Designing a minibinder against 2-hydroxychromene-2-carboplate isomerase

How can one small protein satisfy a surface that is greasy in some places and charged in others? That was the problem posed by this site on 2-hydroxychromene-2-carboxylate isomerase, where aromatic rings, prolines and methionines lay among basic and acidic side chains. Covering nonpolar surface is generally favorable, but a charge taken out of water needs a partner.

The target sequence was: MTPDPAPSVQMWFDFASPYSYLAIARVGPLARQAGVTLVLRPFLLGPIFQTQGWQDSPFRLFPGKGAYMMRDVARLADKYGLPYRRPSIFPRMSVLAARLALLGQDETWGLDFCRAVFAANFAADQDIQAEDVMHTLLTDLGLDADDWLARARSDACKEALRRQVDQARQLGIFGAPTFMVQGEMFWGNDRLEDALQWARERVH

The starting design, a 79-residue minibinder with three helices, was: SELDDEDLEEFVDELVLNVLWWIEENALNPDDPSASKAWIKFLKKVLKRLAKNFDLDDDEADKLFDKVVKEVEEFLKKQ

The binder's first helix made most of the contacts, running from the target's Lys158 and Arg162, past its Met93, to its Trp54, Phe59 and Phe90. The other helices touched the flanks. Each variant was compared with the parent, meaning the best design up to that point. All structures and binding effects were computed from modelled interfaces, and none was measured.

1. The E14D variant was predicted to bind the target less avidly than the parent. Binder Glu14, in the first helix, had rested against the target's Leu44 and Met93 and hydrogen-bonded to its Gly46 backbone, despite the like charge of target Asp14 nearby. The variant gave no reliable pose. Aspartate keeps the charge but is one carbon shorter, so lost reach was a plausible cause.

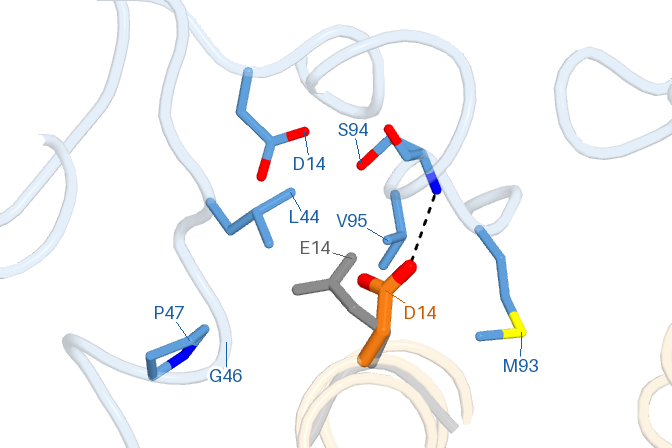
E14D is shown near target Asp14, Leu44, Gly46 and Met93, with the old side chain gray, the new one orange and target residues blue. Throughout, dashed lines are the polar contacts of just the one model drawn; only those that persist from model to model count as bonds in the text.

2. Applied to the parent, E14R with N53K was computed to be about neutral for binding. Binder Arg14 traded the backbone hydrogen bond for a salt bridge to target Asp14 and a hydrogen bond to target Ser94. In the second helix, Lys53 formed a salt bridge with target Asp127, where asparagine had hydrogen-bonded. Losses elsewhere, including binder Asp7's bridge to target Arg162, may have offset these pairings. The parent stayed.

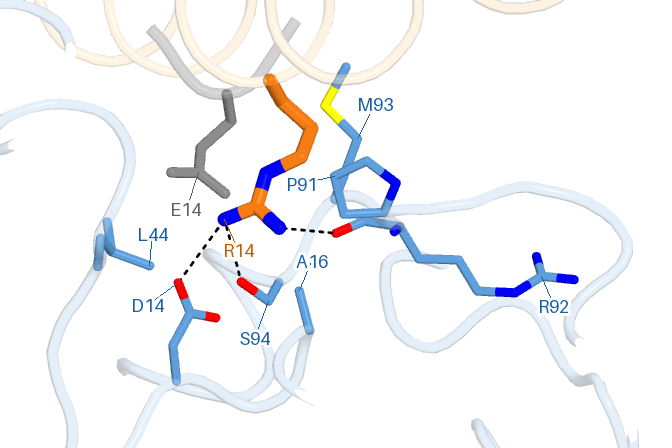
E14R is shown with target Asp14, Met93 and Ser94.

3. Under E6R and D7A, the interface was expected to become far weaker. Early in the first helix, Glu6 had lain against target Arg162, while Asp7 had formed salt bridges with the target's Arg99, Lys158 and Arg162. The variant could not be placed with confidence. Removing acids and adding a positive charge probably suited this basic patch poorly, though the two effects were not separated.

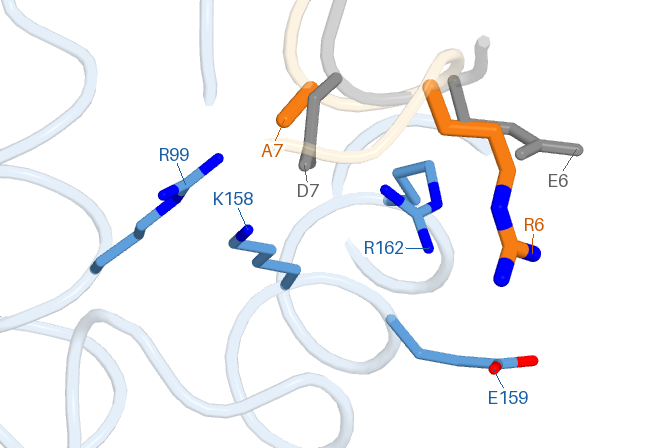
E6R and D7A are shown near target Arg99, Lys158 and Arg162, with the variant laid onto the earlier design's pose.

4. The takeaway for E14L with L15I was that predicted binding deteriorated. Both first-helix positions had touched target Met93, and no trustworthy pose emerged afterward. A leucine side chain cannot supply glutamate's hydrogen bond, and isoleucine branches closer to the backbone than leucine does. Either replacement could have been responsible.

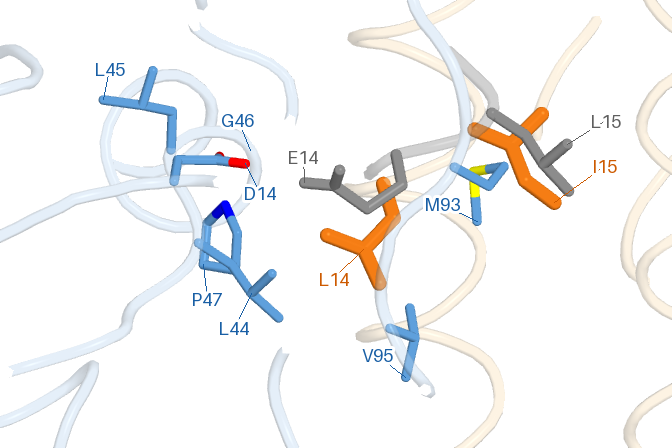
E14L and L15I are shown with target Leu44, Gly46 and Met93.

5. Versus the parent, the D7G variant was modelled as the weaker binder. Its pose was uncertain, but glycine could not have kept binder Asp7's salt bridges to the target's basic patch. This single replacement showed that position 7 mattered in its own right, probably through charge, although glycine also tends to destabilize helices.

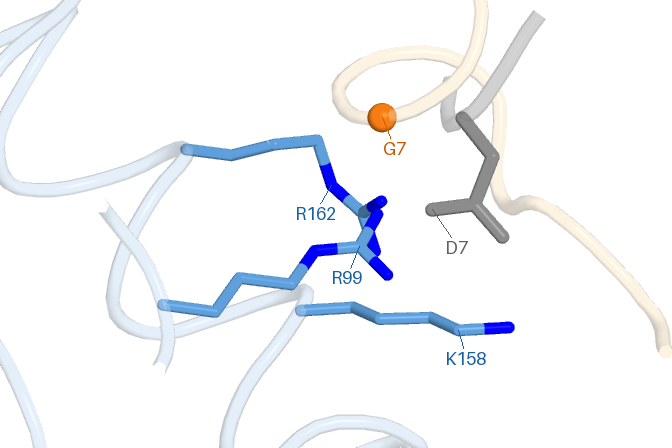
D7G is shown near target Arg99, Lys158 and Arg162, with the variant laid onto the earlier design's pose.

6. The variant carrying L15F and L50I was expected to bind less avidly than the parent. These leucines, from the first and second helices, had both met target Met93, and Leu50 had also touched target Gln129. No dependable structure showed the new contacts. Perhaps a bulkier ring or altered branching spoiled the fit around the methionine.

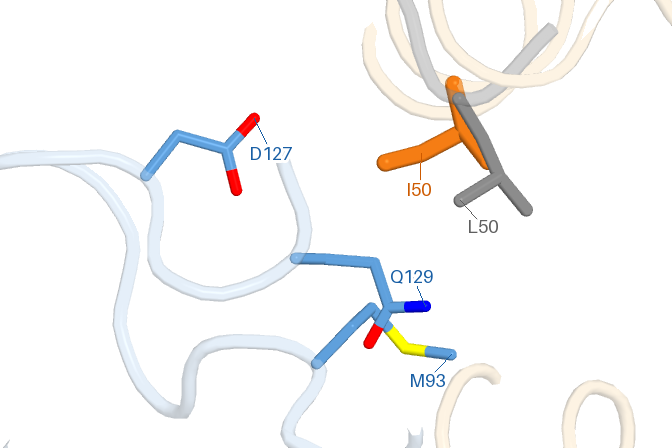
L50I is shown with target Met93, Asp127 and Gln129.

7. Introduced into the parent, N18W was predicted to disfavor binding. Binder Asn18, in the first helix, had only grazed the target's Ile89, Phe90 and Pro91. Tryptophan offered more nonpolar surface but may have been too large to sit against that loop. With no settled pose, this remained an inference.

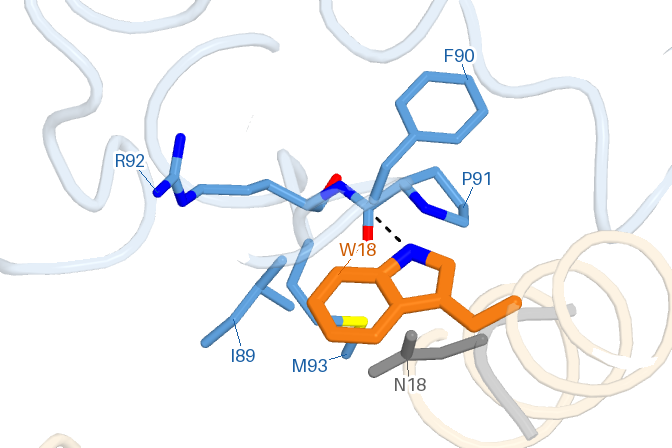
N18W is shown beside target Ile89, Phe90 and Pro91.

8. Under L17F, the modelled interface became far stronger. Binder Leu17, in the first helix, had contacted the target's Phe49, Trp54 and Pro91. Phenylalanine kept Phe49 and Trp54, left Pro91, and reached the target's Leu45, Gly46 and Phe59, suggesting that its broad ring filled this aromatic pocket more completely. Nearby, binder Asn18 gained a hydrogen bond to the target's Met93 backbone, while binder Phe11 lost contact with target Met93 and Val95. This variant became the parent.

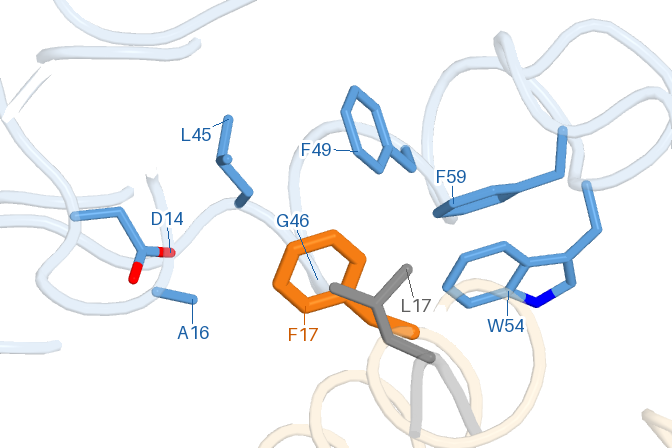
L17F is shown among target Leu45, Gly46, Phe49, Trp54 and Phe59.

9. For V46S with E71Q, the takeaway was that predicted binding improved. In the second helix, Val46 had contacted target Met93 and Gln129, which serine only brushed. In the third, Glu71 had scarcely reached target Trp54 in this parent, whereas neutral glutamine hydrogen-bonded to it. Binder Glu24, Glu25 and Leu76 also gained contacts with target Phe59, Met70 and Leu61, respectively. Neither replacement could be credited alone, and both were carried forward.

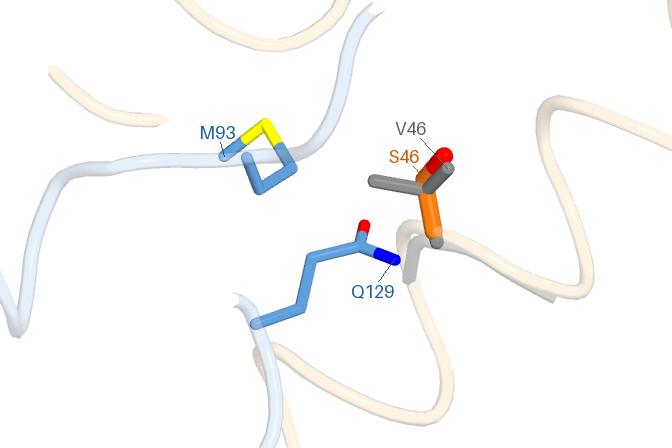
V46S is shown with target Met93 and Gln129.

10. Against this new parent, the variant with E25Y and R49L was predicted to be much the weaker binder. Glu25, in the first helix, had formed a salt bridge with target Arg86, and Arg49, in the second, with target Asp127. Now the binder shifted, placing Tyr25 against target Leu44 and Arg162 and losing binder Glu6's contacts with that arginine. The lost charge pairs may have helped to hold the original orientation.

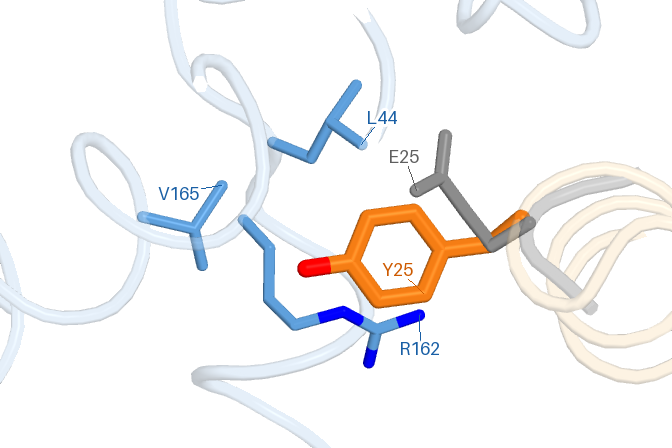
E25Y is shown near target Leu44, Arg162 and Val165, with the old binder laid onto the new pose.

11. The variant with E10F and N18A was expected to bind about as well as the parent. In the first helix, Phe10 kept glutamate's contact with target Leu44 and added the target's Pro47, Leu161 and Val165. Ala18 largely gave up asparagine's packing against target Pro91 and Met93. A gain might have cancelled a loss, or both might have mattered little. Neither was kept.

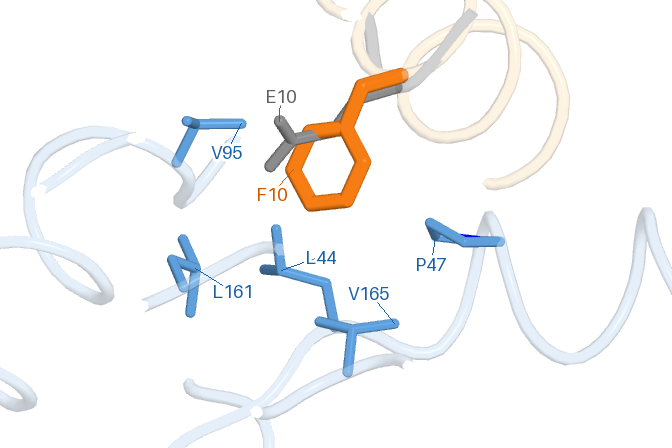
E10F is shown with target Leu44, Pro47, Leu161 and Val165.

12. Applied to the parent, N26H disfavored binding in the prediction. Neither asparagine nor histidine at this position, at the end of the first helix, made any consistent contact with the target. The contacts did not explain the result.

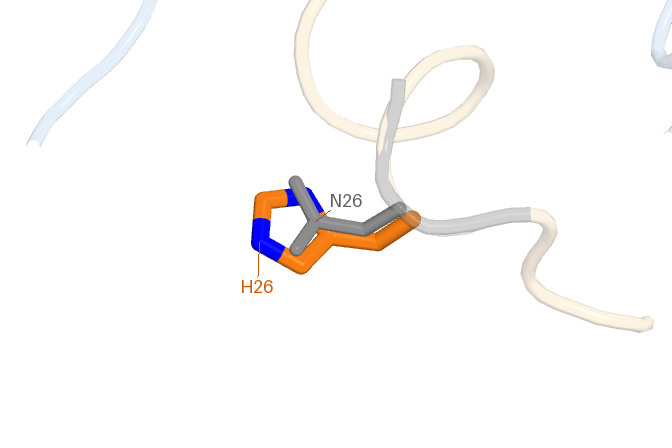
N26H is shown with no target residue close enough to be drawn.

13. Under D13A and R49L, the computed interface became neither appreciably stronger nor weaker. Ala13, in the first helix, preserved aspartate's contacts with target Gly46, Pro47 and Gln50. Binder Leu49 still touched target Gln129 but lost the salt bridge to target Asp127. That bridge seemed dispensable here, which cast suspicion on E25Y in variant 10 without proving the case. The parent was retained.

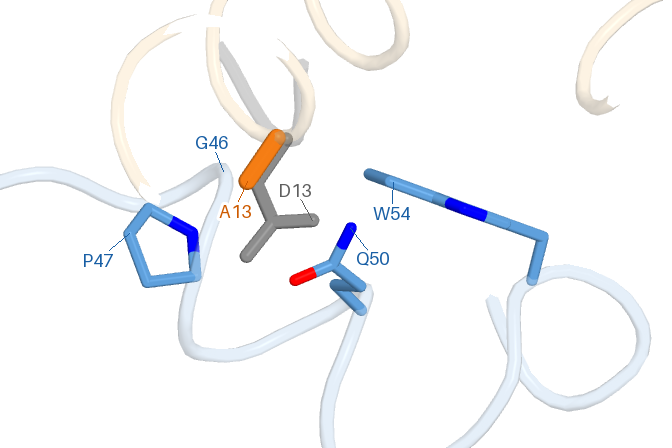
D13A is shown with target Gly46, Pro47, Gln50 and Trp54.

14. The takeaway for E14M was a decline in predicted binding. Methionine kept binder Glu14's packing against target Leu44, Met93 and Val95 and removed the like-charge pairing, but it lost the hydrogen bond to the target's Gly46 backbone. Position 14 therefore appeared to need both length and a polar tip. Glutamate and arginine offered both, whereas aspartate, leucine and methionine did not.

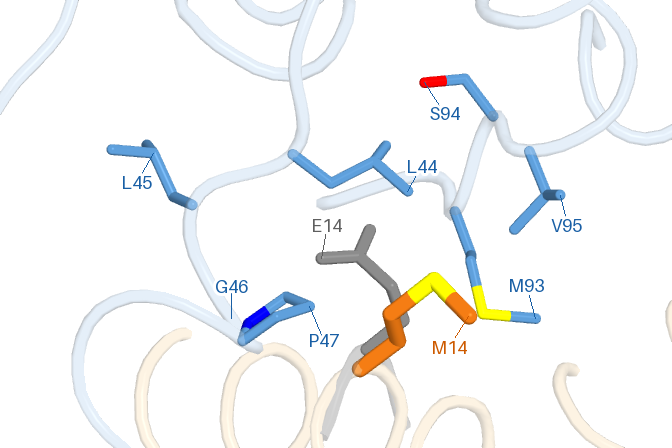
E14M is shown with target Leu44, Gly46, Pro47, Met93 and Val95.

15. Versus the parent, the variant with E10F alone was modelled as a roughly equal binder. The ring again extended beyond target Leu44, reaching its Pro47, Leu161, Arg162 and Val165, while binder Glu24, Glu25 and Leu76 lost the contacts gained in variant 9. Extra local packing thus brought no net benefit, and by comparison N18A had probably cost little in variant 11. The replacement was not kept.

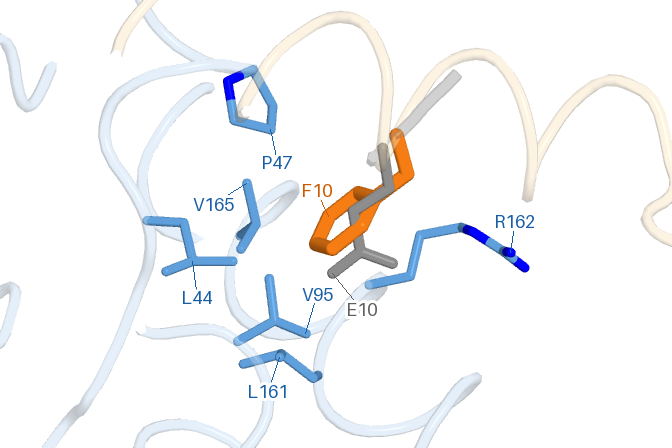
E10F is shown with target Leu44, Pro47, Leu161, Arg162 and Val165.

16. The variant with L28F and K78S was predicted to bind much as the parent did. In a binder loop, Phe28 reached target Leu61, where leucine had made no lasting contact. In the third helix, Ser78 touched target Gln55 as lysine had, but binder Phe75 and Gln79 lost their hydrogen bonds to that glutamine. These peripheral changes may have balanced out, and the parent stayed.

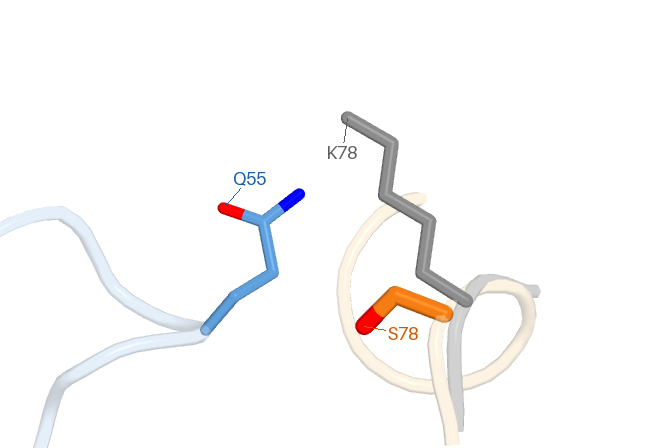
K78S is shown beside target Gln55.

The best design overall was variant 9, which carried L17F, V46S and E71Q. It was predicted to bind far better than the starting design, and its interface was modelled with confidence.

Its sequence was: SELDDEDLEEFVDELVFNVLWWIEENALNPDDPSASKAWIKFLKKSLKRLAKNFDLDDDEADKLFDKVVKQVEEFLKKQ

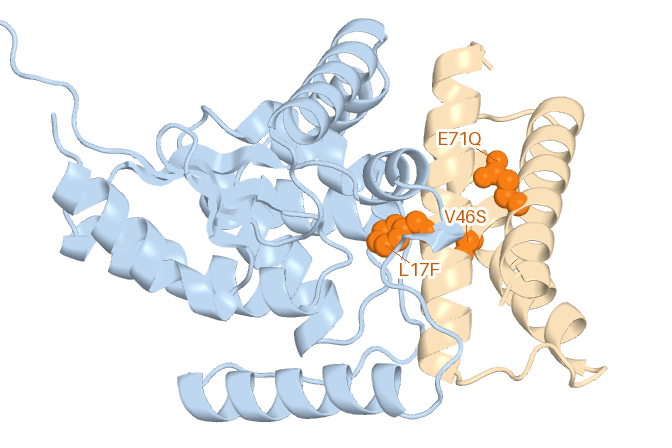
The final complex is shown with the target pale blue, the binder pale orange and the side chains changed by L17F, V46S and E71Q as orange spheres.

So what did this target want from a binder? Above all, the predictions favored an aromatic ring at binder position 17, seated among the target's Phe49, Trp54 and Phe59. Binder Val16, Leu20, Trp21 and Phe75 extended that nonpolar surface, although they were never varied. The predictions also favored an acid at position 7, facing target Lys158 and Arg162, and a long, hydrogen-bonding side chain at position 14. Binder Ser46 and Gln71 were favored as a pair. Less directly, paired replacements supported keeping binder Glu25 opposite target Arg86, and leucines at binder positions 15 and 50 around target Met93.

The changes to avoid, by these predictions, were stripping acids from the start of the first helix, shortening position 14 or making it nonpolar, and placing tryptophan at 18 or histidine at 26. Variants that added rings at binder positions 10 or 28, or salt bridges from 14 and 53, made new contacts without improving predicted binding. Added bulk was favored only where it appeared to fill the target's aromatic pocket.